Designing a minibinder against an HXXEE domain-containing protein

The starting design is a 63-residue minibinder, two helices joined by a loop, set against an HXXEE domain-containing protein from Actinomycetes.

Target sequence: MTDCDRAWALTAMLLGIHQSEEVAISMAAWLDRVGSTGFPRLDAHIRPNPLAGEDIRVRAGVIAAQAGLVWLAYRLTRRSATATRWVTSALVIGWAAAFCMHITVSVRTRSFMPGTATSILPGLPGAFIVFRKIWTLTR

Starting binder: NPKTLAALVATIFLPPLPYIIGFLLDIKNGGSDDPEEIEEEKEAVKEMREAAVEEVAEAAKDL

Modelled complex:
Amino acid sequence: MTDCDRAWALTAMLLGIHQSEEVAISMAAWLDRVGSTGFPRLDAHIRPNPLAGEDIRVRAGVIAAQAGLVWLAYRLTRRSATATRWVTSALVIGWAAAFCMHITVSVRTRSFMPGTATSILPGLPGAFIVFRKIWTLTR
Amino acid sequence: NPKTLAALVATIFLPPLPYIIGFLLDIKNGGSDDPEEIEEEKEAVKEMREAAVEEVAEAAKDL
């Protein structure tokens, strides 16, 4: 495995662990139980999202398509340290923002929003570690 | 091709994108729930998804 392959593997594991929680636990079902995230626009955007639905087959399909796109990004960038660095960094930063959202909503609602467990561990600490490793591996 | 990679990254973000947009807009707008603004946001997300998918499809022709 090259250093670019290692950077992609770490990124994919961080993202996959979190997305696995979102497949396992329905966001819409959780929202029905608590009533509101406390954030009106977030409330409005959850229900139309297929990833939030109550049908695990739909959630798994969305995540599988996403995994396929991650694989394609890997195949297109794996031979360039620069391309690998920026694409994997963008993914890690984006998911770190999602981790912050999950934790904030869980605190506000005093309930575990689906995705919060993996936003805490490996979550934000994992994102910092992976981000640092990306820049070491793709120097 | 940087445009192709940007579209691919944007498309990878599509499943969590509505969550992120909704959350950040709530922070920016102080929790406003104006139905017209929310509908415009949903349409903008839909348009972004369609554009990203189209760019990925064009890139796939070159593979």

Helix 1 supplies most of the interface. Its L8, I12 and F13 lie along a hydrophobic target surface that includes L69, L91 and W95, while its Y19 and F23 both reach target M101. Binder D26, loop residue S32, and E37 and E41 of helix 2 gather around target R41. All structures here are computed, and each effect on binding is a model's judgment of the interface rather than a measurement.

1. P18S/E41D pushes predicted binding downward. In the starting design, P18 of helix 1 rests against target H45 and N49, while E41 forms a salt bridge with target R41 and a hydrogen bond with H45. The mutant cannot be placed reliably. A shorter acid may struggle to reach those partners, but either mutation could be responsible.

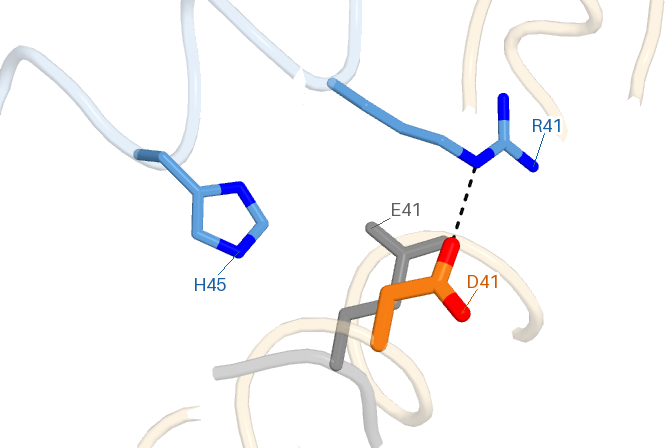
E41D beside target R41 and H45, with the old side chain gray, the new one orange and target residues blue. Here and below, any dashes link polar atoms that lie close in one sampled model; the description keeps to bonds found in a majority of the models.

2. Introducing D26F is expected to lower binding sharply. The aspartate, late in helix 1, hydrogen-bonds to the backbone of target R41 and L42. A phenyl ring cannot do this and needs more room, which may explain why no dependable binding arrangement emerges.

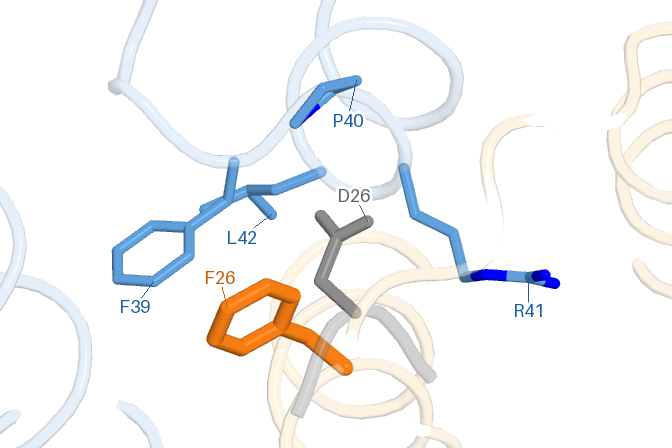
D26F near target F39, P40, R41 and L42.

3. D26S/G31L is predicted to favor complex formation, and becomes the working design. Serine preserves the hydrogen bonds to the backbone of target R41 and L42. In the loop, where glycine only grazed target P40, leucine covers F39 and P40. Binder G22 also gains a backbone hydrogen bond with target L42, and binder I27 meets F39. The region appears to fit more closely, though the two mutations' contributions cannot be separated.

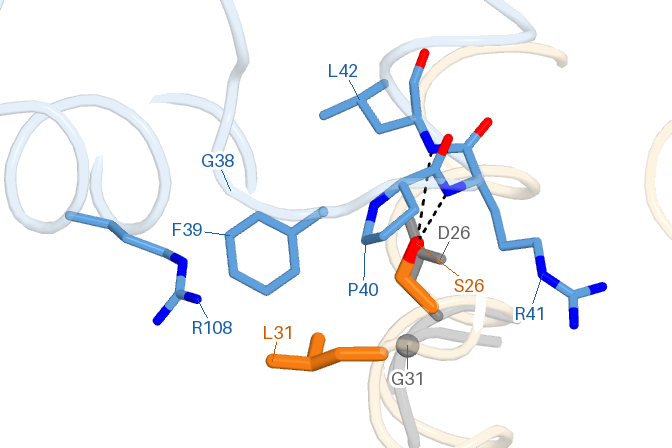
D26S/G31L around target F39, P40, R41 and L42.

4. In the calculations, L24F leaves binding about unchanged, and it is set aside. This helix 1 leucine has no consistent target partner, and the larger ring merely brushes target A97.

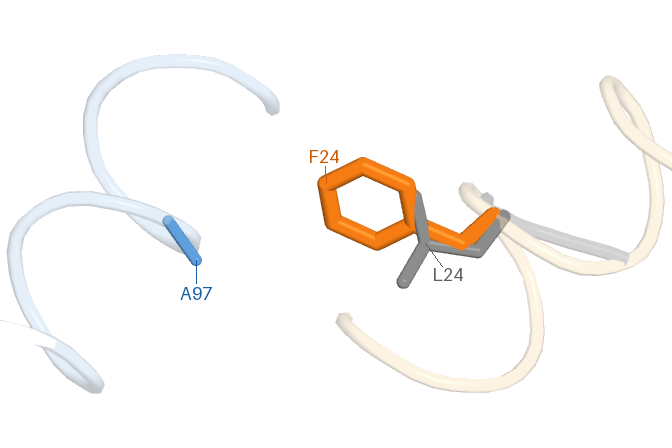
L24F beside target A97.

5. It seems that L5F, placed in the working design, is inconsequential for predicted binding. Early in helix 1, phenylalanine keeps leucine's contacts with target T77 and V87 and adds A83. The extra contact brings no evident benefit, so leucine stays.

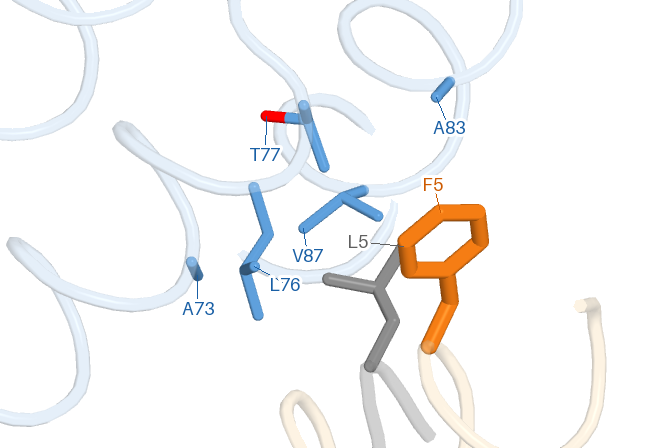
L5F near target T77, A83 and V87.

6. As modelled, I20V/S32D/A60L in the binder greatly weakens binding. Valine in helix 1 still meets target A98. D32 keeps the loop's backbone hydrogen bond to target R41 but loses the one made by serine's side chain. In helix 2, L60 newly skims target L72, while binder L63 loses contact with it. Either loss could matter.

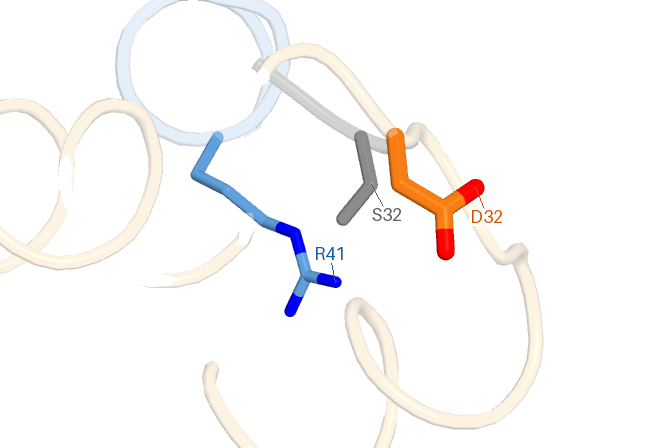
S32D beside target R41.

7. P18H/I20W/L31T drives computed binding far downward. H18 adds a hydrogen bond to the backbone of target H45, and W20 meets target A97 instead of A98. T31, however, gives up target F39 and scarcely reaches P40. Binder Y19 also loses target L42, and binder I27 loses F39. The new hydrogen bond apparently cannot repay the lost hydrophobic packing.

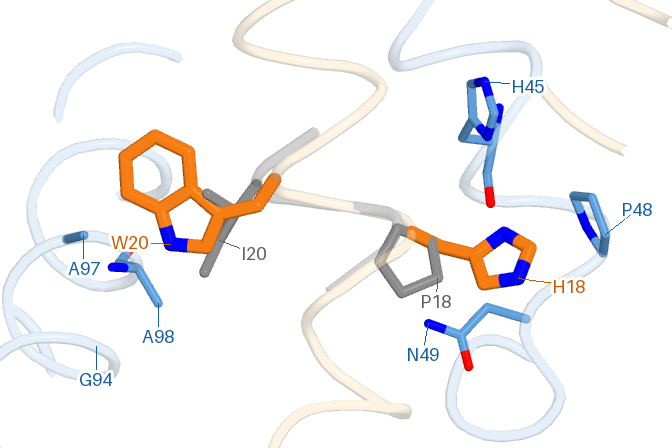
P18H/I20W near target H45, P48, N49, A97 and A98.

8. Introducing Y19R/L31M/E37R is predicted to lower binding severely. The modelled complex is too uncertain to interpret, but the old contacts suggest reasons. Y19R puts a charge where tyrosine nestles among target M27, L42, I46 and M101, and E37R replaces a salt-bridge partner of target R41 with a like charge. The effect of L31M is unresolved.

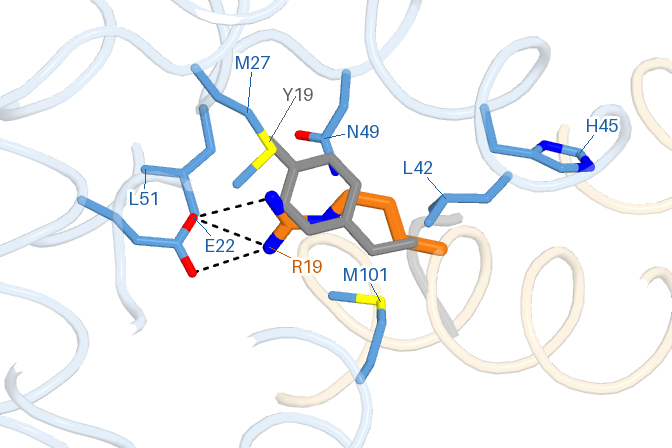
Y19R among target M27, L42, N49 and M101.

9. S26D/D34S/E37F strongly disfavors complex formation in the model, with no trustworthy placement. Position 26 reverts to aspartate, the loop loses an acid at the fringe of target R41, and phenylalanine cannot replace the salt bridge of E37. Disturbing the partners of R41 is a plausible cause.

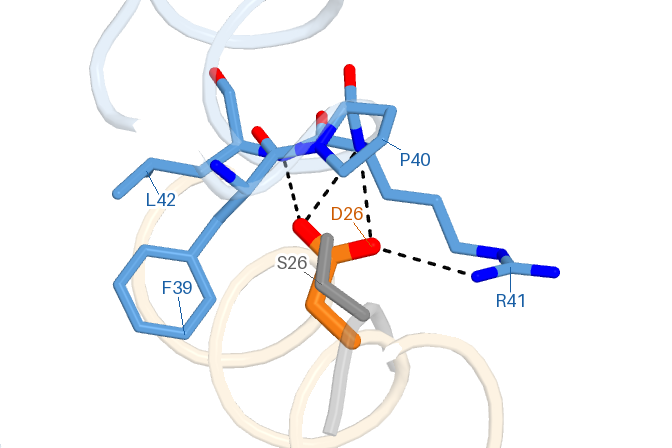
S26D near target F39, P40, R41 and L42.

10. In the calculations, S32D alone weakens binding. Its backbone still bonds to target R41, but the serine hydroxyl's hydrogen bond is gone, and binder I27 slips off target F39. Placing an acid near an arginine does not guarantee a salt bridge.

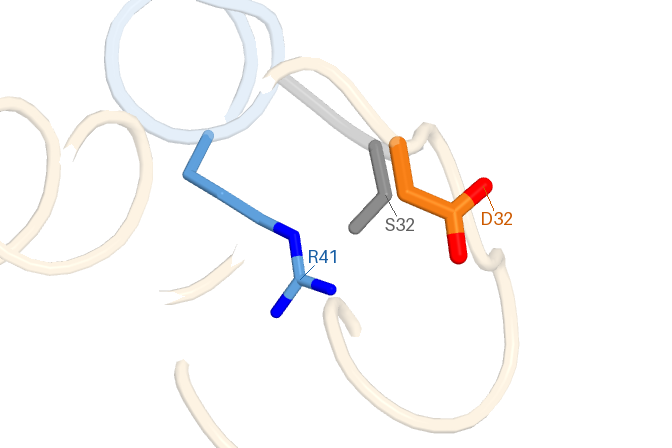
S32D next to target R41.

11. It seems that I20T/F23Q/L31Y is highly unfavorable to predicted binding. In the working design, I20 contacts target A98, F23 lies against target F39, M101 and T104, and L31 covers target F39 and P40. Each replacement is more polar, which probably suits these surfaces poorly, although the mutant gives no reliable structure to check.

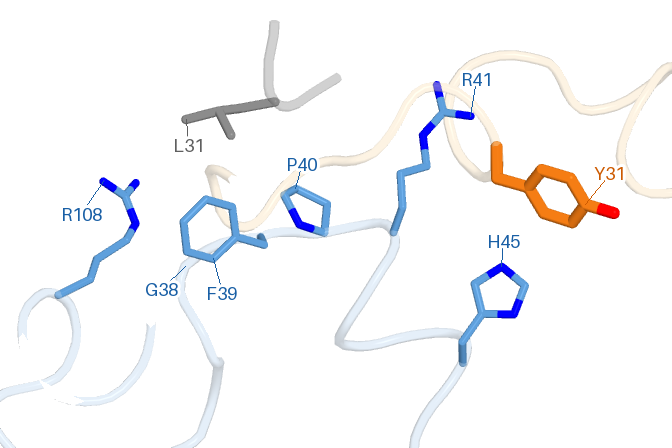
L31Y, laid onto the earlier design's pose, near target F39, P40 and R41.

12. As modelled, L5F/P16E/S32D strengthens binding, and all three mutations enter the working design. F5 again adds target A83. In helix 1, E16 retains proline's contact with target W95 and hydrogen-bonds to target H18, despite the nearby like charge of target E22. This time D32 forms a salt bridge with target R41. Since L5F alone is neutral and S32D alone unfavorable, P16E is a tempting explanation, but the gain may depend on the combination.

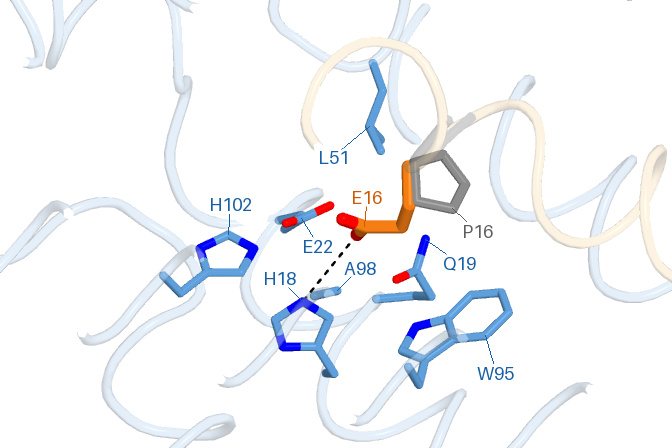
P16E near target H18, Q19, E22 and W95.

13. A10V/L17F/A60L pushes predicted binding steeply downward. Positions 10 and 17 in helix 1 have no consistent target contact before or after. L60 gains target L72, but binder I20 loses target M101, and binder L25 and S26 stop packing against target R41. A60L also appears in design 6, making it a suspect, though an unproven one.

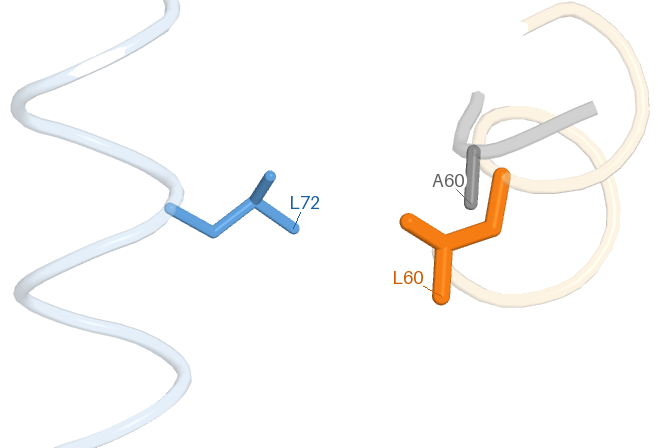
A60L beside target L72.

14. Introducing T11L/I20V/L24F is expected to raise binding, and these helix 1 mutations are carried forward. Leucine replaces polar threonine against target L69, plausibly a better hydrophobic match. V20 keeps target A98 and trades M101 for A97, which F24 only grazes. Elsewhere, binder K42 gains a hydrogen bond to the backbone of target A44, while binder S26 loses its bond to target L42. No single mutation can take the credit.

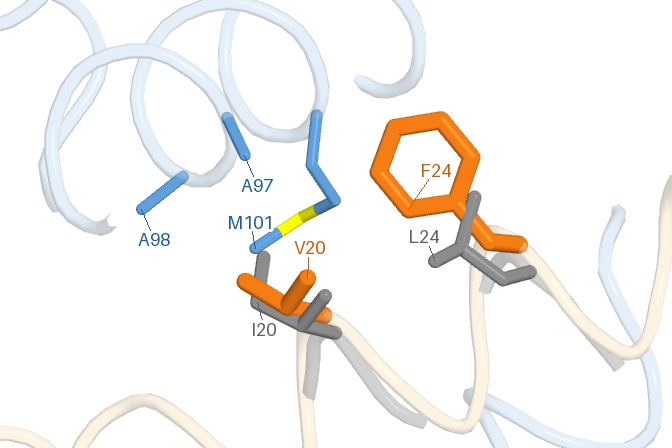
I20V/L24F near target A97, A98 and M101.

15. A10V is predicted to favor complex formation and joins the working design. Neither alanine nor valine holds a contact with the target, so the contacts do not explain the gain. The result points toward L17F or A60L as the trouble in design 13, although the surrounding sequence has since changed.

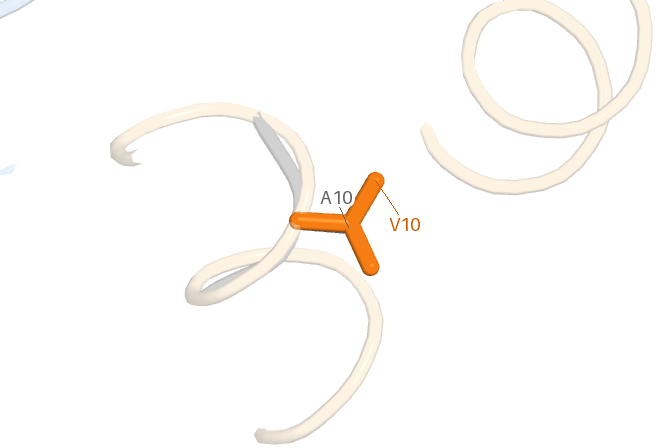
A10V, with no target residue close enough to draw.

16. In the calculations, S26E weakens binding substantially, so serine stays. Glutamate still contacts target F39 and bonds to the backbone of R41. However, binder G22 loses its backbone hydrogen bond with target L42, binder Y19 parts from L42, and binder F23 from target V105. The longer side chain may prop the helix away from the target.

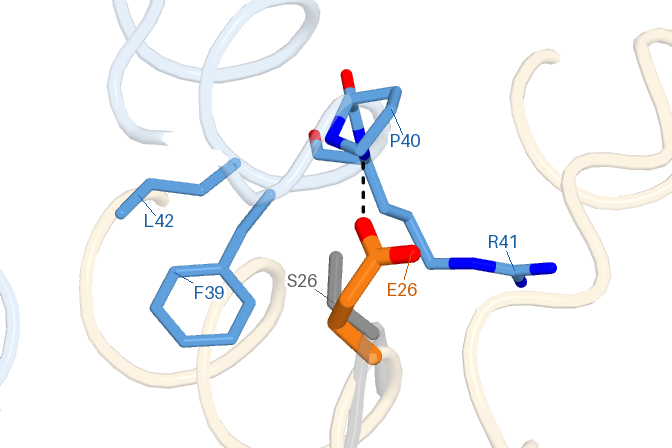
S26E near target F39, P40, R41 and L42.

The best overall is design 15, which carries L5F/A10V/T11L/P16E/I20V/L24F/D26S/G31L/S32D and is predicted to bind far better than the start, with a confidently modelled interface.

Final binder: NPKTFAALVVLIFLPELPYVIGFFLSIKNGLDDDPEEIEEEKEAVKEMREAAVEEVAEAAKDL

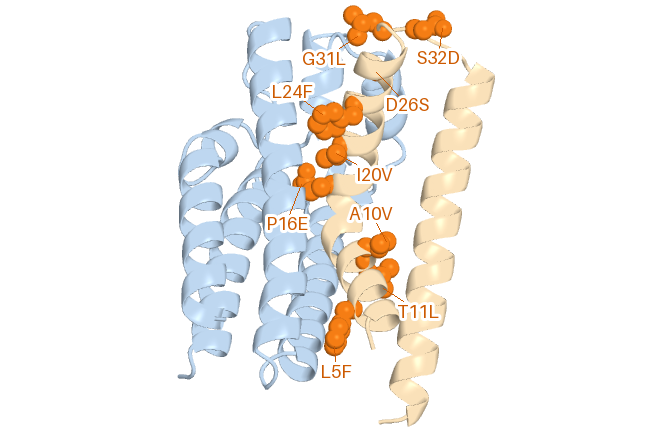
The final complex, with the target pale blue, the binder pale orange and side chains that differ from the start as orange spheres.

Against this target, the predictions favor a long hydrophobic face on helix 1. Binder F5, L8, V9, L11, I12 and F13 cover the target around L69, V87 and W95, while aromatic Y19 and F23 pack around target M101, with aliphatic V20 alongside. Glutamate is accommodated at binder position 16, although in the final model it rests on target Q19 and W95 without the hydrogen bond to H18. Valine is favored at position 10 for reasons that remain unclear.

Around target F39 to L42, the predictions favor a small hydrogen-bonding side chain at binder position 26, leucine at 31, and a close backbone approach at G22. Binder glutamates 37 and 41 supply the salt bridges to target R41; the one from D32 depends on context and is absent from the final model. The changes to avoid are long or bulky residues at 26 and, on the weaker evidence of combined mutations, charged or polar replacements at 19, 23 and 31, loss of either glutamate, and leucine at 60.